# Fitting an antibody to a bacterial dehydratase

The target was 3-dehydroquinate dehydratase from Luteibacter, possibly just one domain of the protein.

Target sequence: MSIMVITETAGSDADALALVTRARAAGQTLVWRVCDSVRAVTECVRSSRGEGAELVLLDMDVPEDGDAAGASLTDALGELPVPFIEIHDRDGEGSHPAMVTVVVPGDREAGVDMALSIALRYLAGHERMAA

The binder was an antibody Fv, made of heavy-chain and light-chain variable domains.

Starting design: VH: DVQLQESGPSLVKPSQTLSLTCSVTGDSIRGHRWSWIRKFPGNRLEYMGYVYLNFVKGYNPSLKSRISITRDTSKNQYYLDLNSVTTEDTATYYCANYLMRYWGQGTLVTVSA VL: DIVLTQSPATLSVTPGNSVSLSCRASQSVGIYLHWYQQKSHESPRLLIKYSSTLESGIPSRFRGRGRGTRFRLSINSVETEDFGMYFCQQIRRKIFTFGGGTKLEIK

Backbone model:
């Protein structure tokens, strides 16, 4: 099974390796996508199920007023057939139907780490209940 | 391709629980988010809430915890339960997907003594 | 709570004429506003998403515009199948809310 991480920010190679290693130890492949635009994020979201993702970690800022690119992302997330966790620097009232929203002010890497822990626990529990 | 259809009683007595079923065809409900909306006499629409996972739901606070939206993926159905109804809950009830592109036909529920 | 106020409540028009319907929000919703049509004995039908994007299969005589708190739906050259109710809806906040509707009727 795989978890796709979609992020606007390249982290350090050491931090990414630690997360990949922890996911692999839990039986999950971590697929990492660094995107430089909201449009690129939307493309990754739309392709995630077809690329085998069972869950998406979305590490990006949420547009407040929106524009065409933000609207396209909102549309894609509303139709996404796998669960996703949003990771933000600050709390906000959005309309995205996330499984969980993680907010760690000033520390996006801690937010990604926490979201991965939630994702791994969910996927482990989901398999046990399905059995 | 996706089609939704409401079913349930058309008459409910005050203080009882209103229970409706939405049957979905053309796609599995498992990976998606599903809504209930109602239209009162006088053409006022109210978003009631949605369900996604057993633990991921969003309810309109105006329904004061009277509402429960649940699902059964094996039957490809999701459900509305509205407790302690009054005549003010008389409305046409719709199921719809989260983005409200696909709507059921609607079912009129009358709450009357 | 974001309140949406639609005006006019009723609009009588002769087919072939053009109309404009208004929706005003009590606080900014950005572009996160949709328009629906509901004919008698039918379910609502999505017309315009995100203020100005025409839903697939909707005729180009429908146009939406607006941002923030003021929105309009225009229908150029109204056809007989266009009569019915029109609702705006905000999706900026999860407690989605609808406007009170505008009834478009034949003059």
């Amino acid at each position: 099974m795989s978890i796709m991480v979609i992020t606007e920010t390249a982290g350090s190679d050491a931090d990414a390796l630690a997360l990949v290693t922890r996911a692999r130890a839990a039986g999950q492949t971590l697929v990492w996508r660094v995107c430089d635009s909201v449009r690129a994020v939307t493309e990754c979201v739309r392709s995630s199920r077809g690329e085998g993702a069972e869950l998406v970690l979305l590490d990006m800022d949420v547009p407040e007023d929106g524009d065409a690119a933000g609207a396209s992302l909102t549309d894609a997330l509303g139709e996404l057939p796998v669960p996703f966790i949003e990771i933000h620097d600050r709390d906000g009232e959005g309309s995205h139907p996330a499984m969980v929203t993680v907010v760690v002010p000033g520390d996006r890497e801690a937010g990604v780490d926490m979201a991965l822990s939630i994702a791994l626990r969910y996927l482990a529990g989901h398999e046990r209940m399905a059995a | 391709d996706v089609q939704l259809q409401e079913s349930g009683p058309s008459l409910v007595k005050p203080s009882q629980t209103l229970s409706l079923t939405c049957s979905v065809t053309g796609d599995s409900i498992r990976g998606h988010r599903w809504s209930w909306i109602r239209k009162f006499p006088g053409n006022r629409l109210e978003y009631m809430g949605y369900v996604y996972l057993n633990f991921v739901k969003g309810y309109n606070p105006s329904l004061k915890s009277r509402i429960s939206i649940t699902r059964d993926t094996s039957k490809n159905q999701y459900y509305l339960d509205l407790n302690s109804v009054t005549t003010e809950d008389t409305a046409t009830y719709y199921c719809a997907n989260y983005l409200m592109r696909y709507w059921g036909q609607g079912t009129l529920v009358t709450v009357s003594a | 709570d974001i309140v949406l106020t639609q005006s006019p409540a009723t609009l009588s028009v002769t087919p072939g004429n053009s109309v404009s319907l208004s929706c005003r929000a009590s606080q900014s919703v950005g572009i996160y506003l949709h328009w629906y049509q509901q004919k008698s004995h039918e379910s609502p039908r999505l017309l315009i998403k995100y203020s100005s994007t025409l839903e697939s299969g909707i005729p180009s005589r429908f146009r939406g515009r607006g941002r923030g708190t003021r929105f309009r739906l225009s229908i150029n050259s109204v056809e007989t199948e266009d009569f019915g109710m029109y609702f705006c809806q905000q999706i900026r906040r999860k407690i989605f809310t609808f406007g009170g509707g505008t009834k478009l009727e034949i003059k």

The site on the target took in an acidic loop from Glu64 to Asp67, a helix carrying Asp75, the stretch from Leu80 to Pro83, a loop from Glu93 to Met99, and nearby Tyr122. Residues are numbered sequentially along each chain, without an antibody numbering scheme. All structures and changes in binding came from a prediction model, and none was measured at the bench.

## 1. Light-chain R92N/K94H

The first candidate changed two basic residues in CDR-L3. Light-chain Arg92 had hydrogen-bonded to the backbone of target Glu64 and Glu93, while Lys94 lay against target Ser95 and bonded to the backbone of His96.

By the model, the candidate was far less likely to bind than the starting design, and it was dropped. It could not be placed reliably on the target. Shorter, largely uncharged side chains may have lacked the reach and charge to suit these acidic loops, though neither mutation was tested alone.

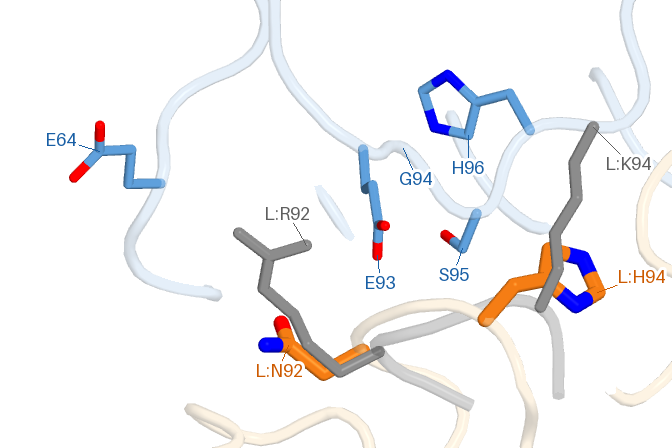
Light-chain R92N/K94H near target Glu64, Glu93, Ser95 and His96, with old side chains in gray, new ones in orange and target residues in blue. Only one of the repeated predictions is pictured each time, with dashes for its possible hydrogen bonds; some don't hold up in repeat predictions, and the text doesn't count them.

## 2. Heavy-chain G31R/L53G

Heavy-chain Gly31, in CDR-H1, had only grazed target Leu80, Pro81 and Val82. Leu53, in CDR-H2, had rested on target Met99 and Tyr122.

The model rated this pair more likely to bind, and it became the running best. Heavy-chain Arg31 lay against target Pro81, hydrogen-bonded to its backbone and formed a salt bridge with Glu54, despite sitting near the like charge of Arg49. Gly53 made no lasting contact.

The neighbors shifted too. Heavy-chain Arg33 traded a backbone bond at target Pro97 for one at Val82, Tyr50 settled onto Pro97, and Tyr52 bonded to Pro81's backbone. Heavy-chain His32 left Pro81, and Phe55 left Met99. A better fit along this stretch may explain the gain, but neither mutation can take the credit alone.

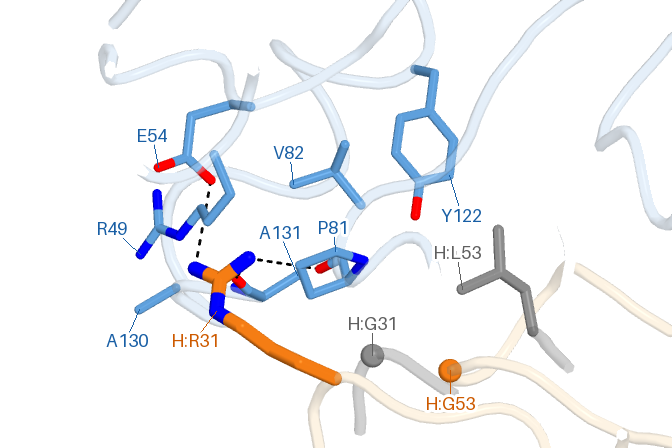
Heavy-chain G31R/L53G with target Arg49, Glu54, Pro81 and Tyr122.

## 3. Heavy-chain F55I

In the running best, heavy-chain Phe55 of CDR-H2 only brushed target Tyr122.

With isoleucine there, binding was predicted to be more likely, and the mutation was kept. Ile55 sat against Tyr122, and across the interface light-chain Arg92 gained contact with target Glu64. The compact, branched side chain perhaps met the tyrosine ring more easily in this setting.

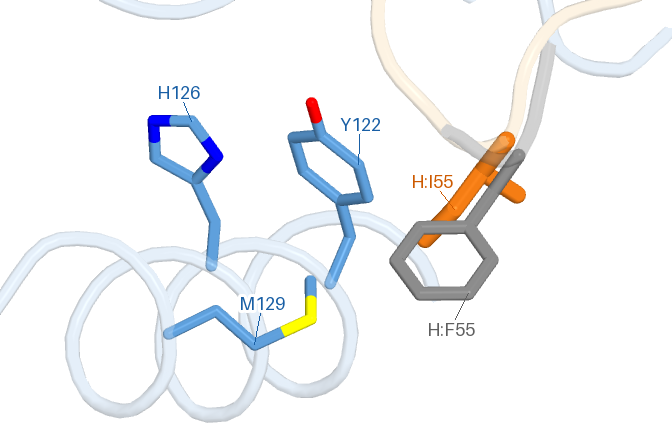
Heavy-chain F55I with target Tyr122, His126 and Met129.

## 4. Heavy-chain R33Y

Heavy-chain Arg33, in CDR-H1, hydrogen-bonded to the backbone of target Leu80 and Val82 and leaned on Pro97.

The tyrosine version was much less likely to bind, by the model, and was discarded. No dependable structure of the complex emerged. Arginine can donate hydrogen bonds to several backbone carbonyls at once, which a rigid ring with one hydroxyl probably could not reproduce.

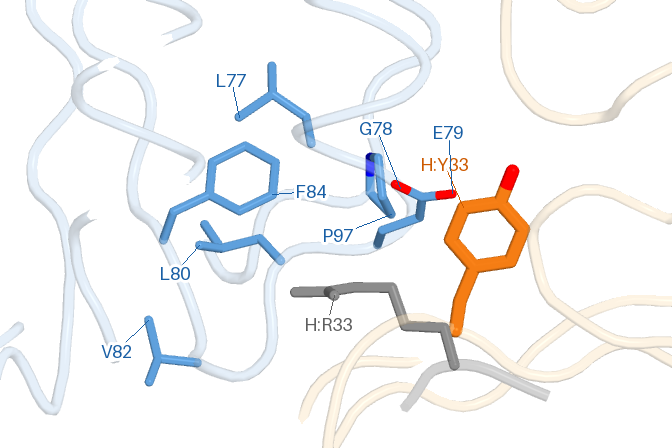
Heavy-chain R33Y, laid onto the earlier design's pose, with target Leu80, Val82 and Pro97.

## 5. Heavy-chain R33I with light-chain I91L

This candidate replaced the same arginine, the link to target Leu80, Val82 and Pro97. It also changed light-chain Ile91 in CDR-L3, whose backbone bonded to target Ser95.

The predicted chance of binding fell steeply, and the running best stood. Again the model could not settle on a placement. Isoleucine's side chain offers no hydrogen bonds, so losing Arg33 was the likelier cause, although the light-chain mutation may have contributed.

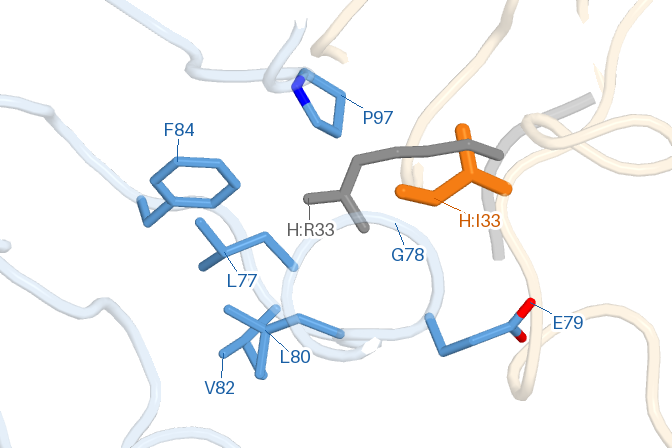
Heavy-chain R33I with target Leu80, Val82, Phe84 and Pro97.

## 6. Heavy-chain Y50L

Heavy-chain Tyr50, in CDR-H2, rested against target Pro97.

Leucine left the design far less likely to bind in the model and was rejected. Leu50 made no stable contact, heavy-chain Arg31 lost its bonds to target Glu54 and Pro81, and Tyr52 slipped off Pro81. New contacts from heavy-chain Arg33 to target Phe84 and Pro97, and from Ile55 to Met99, did not compensate. Aromatic rings pair well with proline, and this one may also have steadied its neighbors.

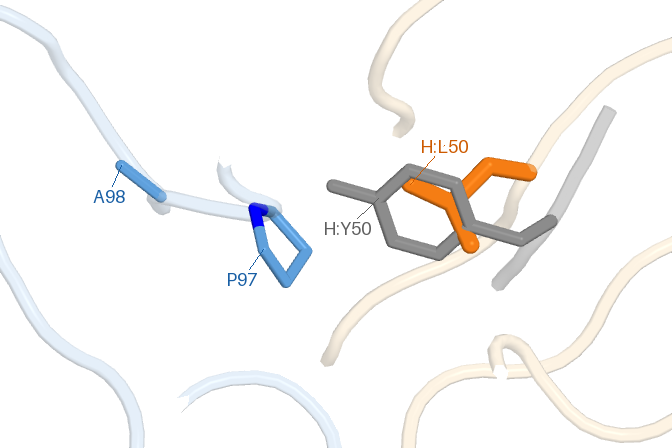
Heavy-chain Y50L with target Pro97 and Ala98.

## 7. Light-chain I31K/Y50M

Light-chain Ile31, in CDR-L1, lay along target Gly66 and Asp67 and shared a backbone-to-backbone hydrogen bond with Asp65. Light-chain Tyr50, in CDR-L2, covered target Ala71, Thr74 and Asp75 and hydrogen-bonded to the last of these.

The model judged the pair much less likely to bind, so neither mutation was carried forward. The binding position was too uncertain to read contacts from. Methionine lacks tyrosine's flat face and hydroxyl, a plausible cost, but its effect could not be separated from the lysine's.

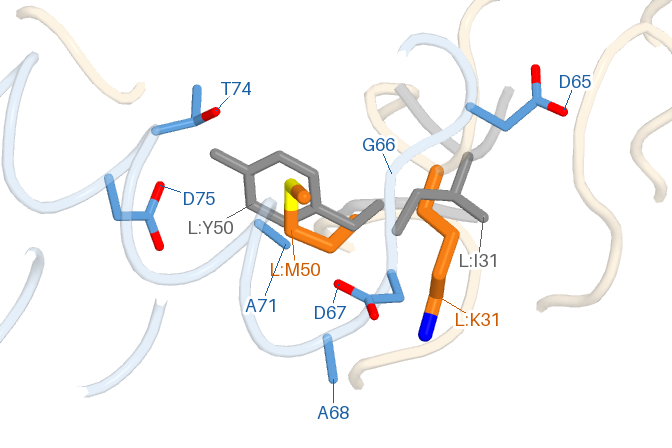
Light-chain I31K/Y50M, laid onto the earlier design's pose, with target Asp65, Gly66, Asp67, Ala71, Thr74 and Asp75.

## 8. Heavy-chain Y52F

Heavy-chain Tyr52, in CDR-H2, lay across target Pro81, Val82 and Pro83 and hydrogen-bonded to the backbone of Pro81.

Removing its hydroxyl made the design more likely to bind, by the model, giving a new running best. Phe52 kept the nonpolar contacts and gave up the hydrogen bond. On such a hydrophobic patch, that bond may not have repaid the cost of stripping water from the hydroxyl.

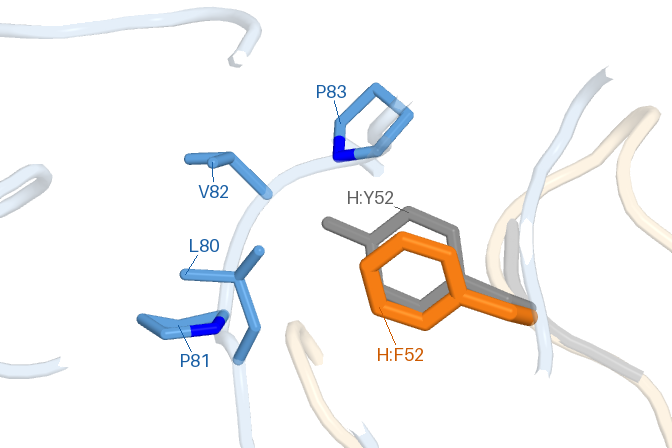
Heavy-chain Y52F with target Leu80, Pro81, Val82 and Pro83.

## 9. Heavy-chain Y50V

Heavy-chain Tyr50, still resting on target Pro97, was this time changed to valine.

The candidate came out less likely to bind in the prediction and was set aside. Val50 did not hold on to the target, although heavy-chain Ile55 picked up target Pro83 and Met99, and Arg101 formed a salt bridge with target Glu79. Like leucine, valine seemed unable to stand in for the ring against Pro97.

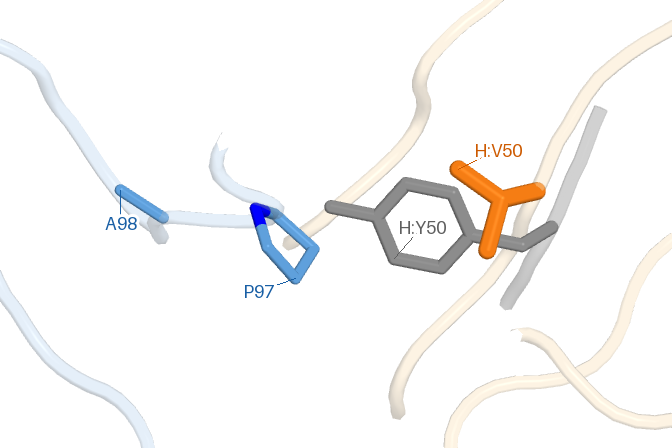
Heavy-chain Y50V with target Pro97 and Ala98.

## 10. Heavy-chain R30P/F52Y

Heavy-chain Arg30, in CDR-H1, hydrogen-bonded to the backbone of target Ala131. Phe52 covered target Pro81, Val82 and Pro83.

Binding became far less likely, according to the model, and both mutations were dropped. No trustworthy complex was predicted. Restoring tyrosine undid an earlier gain, but earlier designs had docked with it. That suggested the proline added to the damage, by removing a hydrogen bond or constraining the loop.

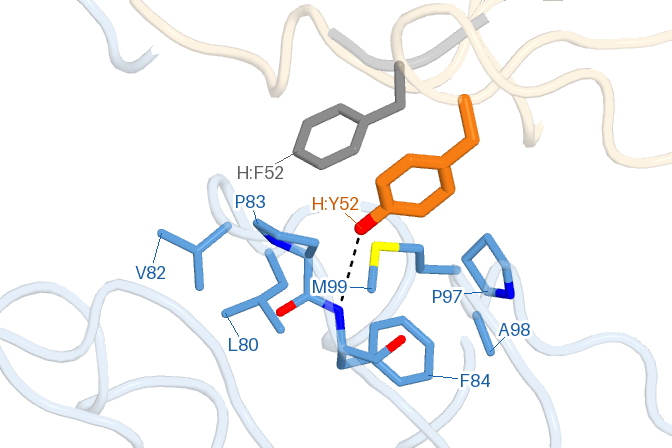
Heavy-chain F52Y with target Leu80, Val82, Pro83 and Pro97.

## 11. Light-chain S51A

Light-chain Ser51, in CDR-L2, had no consistent contact with the target.

The model found the alanine version about as likely to bind, and the running best was unchanged. Ala51 also stayed clear of the target, which probably explains the tolerance. Light-chain Arg92 stopped lying against target Glu64, at no evident cost.

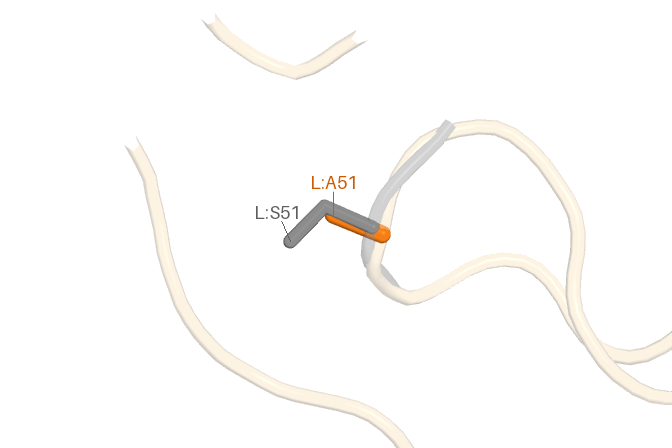
Light-chain S51A, with no target residue close enough to be drawn.

## 12. Heavy-chain R31N with light-chain E55M

Heavy-chain Arg31 touched target Pro81 and bonded to its backbone. It still sat near target Arg49, but no longer bridged to Glu54. Light-chain Glu55, in CDR-L2, made no regular contact.

The predicted likelihood of binding hardly moved, and the pair was not adopted. Asn31 still touched Pro81, while Met55 stayed off the target. Relief from charge repulsion may have offset the lost hydrogen bond.

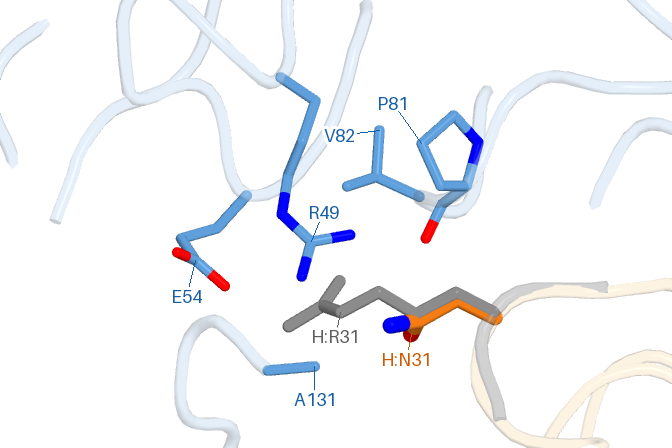
Heavy-chain R31N with target Arg49, Glu54 and Pro81.

## 13. Light-chain Y32F

Light-chain Tyr32, in CDR-L1, sat against target Gly66.

Phenylalanine was neither more nor less likely to bind, by the model, so tyrosine stayed. Phe32 touched target Ala71 and Thr74 as well as Gly66, and heavy-chain Arg101 bridged to target Glu79. However, light-chain Ile31 lost its backbone bond to target Asp65, and Arg92 no longer lay against Glu64. Gains and losses apparently balanced.

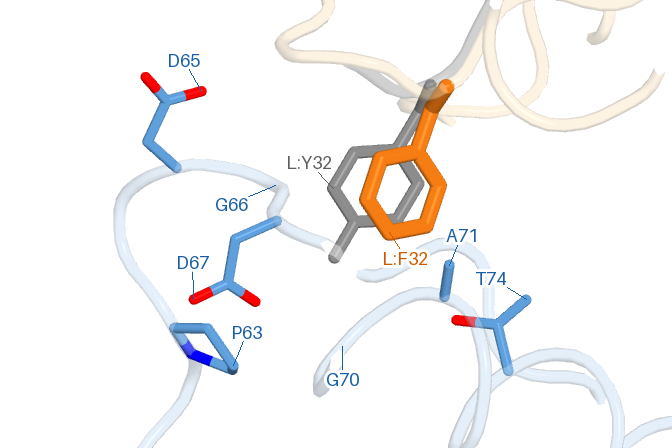
Light-chain Y32F with target Asp65, Gly66, Ala71 and Thr74.

## 14. Heavy-chain I55F/G58D

Both mutations fell in CDR-H2, where heavy-chain Ile55 rested on target Tyr122 and Gly58 had no lasting contact.

The model saw essentially the same likelihood of binding, and the running best was retained. Phe55 moved to target His126, Asp58 found no partner, and light-chain Arg92 again stopped lying against target Glu64. The histidine may have given the ring an alternative surface, but with two mutations the contacts did not establish why phenylalanine was now tolerated.

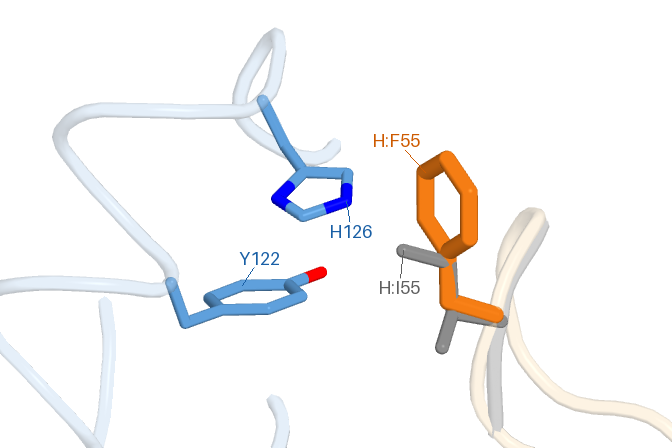
Heavy-chain I55F with target Tyr122 and His126.

## What this target wants from a binder

The overall best was candidate 8, carrying heavy-chain G31R/Y52F/L53G/F55I and the original light chain. By the model, it was far more likely to bind than the starting design, and its interface was predicted with confidence.

Final design: VH: DVQLQESGPSLVKPSQTLSLTCSVTGDSIRRHRWSWIRKFPGNRLEYMGYVFGNIVKGYNPSLKSRISITRDTSKNQYYLDLNSVTTEDTATYYCANYLMRYWGQGTLVTVSA VL: DIVLTQSPATLSVTPGNSVSLSCRASQSVGIYLHWYQQKSHESPRLLIKYSSTLESGIPSRFRGRGRGTRFRLSINSVETEDFGMYFCQQIRRKIFTFGGGTKLEIK

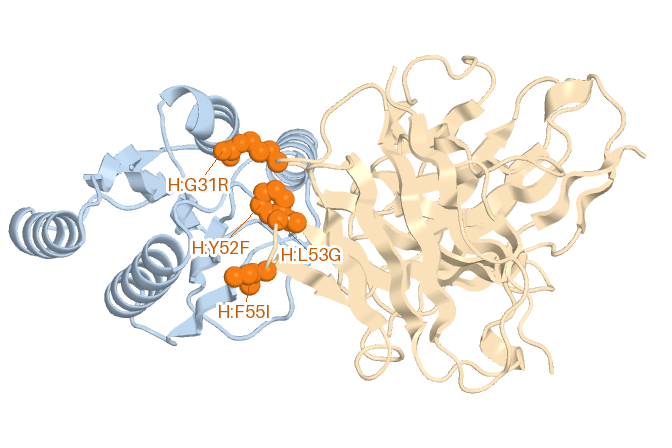
The final complex, with the target in pale blue, the binder in pale orange and side chains that differ from the start as orange spheres.

On the heavy chain, the predictions favored Arg33 for bonding to the backbone of target Leu80 and Val82, Tyr50's ring against Pro97, and hydroxyl-free Phe52 over Pro81 to Pro83. Hydrophobic Ile55 suited target Tyr122, though its advantage over phenylalanine was not consistent. Heavy-chain position 31 could meet Pro81 with arginine or, in one paired test, asparagine.

On the light chain, the predictions favored keeping basic Arg92 and Lys94 by the target's Glu64 and Glu93 loops, Ile31 along Gly66 and Asp67, and Tyr50 against the Asp75 helix, although these were tested only in pairs. Light-chain Lys49 and Arg93 supplied salt bridges to target Asp75 and Glu64 but were never varied. Light-chain position 32 accepted either ring tried, and position 51 accepted alanine.

The predictions argued against replacing heavy-chain Arg33, swapping heavy-chain Tyr50 for an aliphatic residue and, less certainly, putting proline at heavy-chain position 30. Overall, they favored nonpolar surfaces against the target's prolines, with long hydrogen-bond donors reaching its exposed backbone and acidic loops.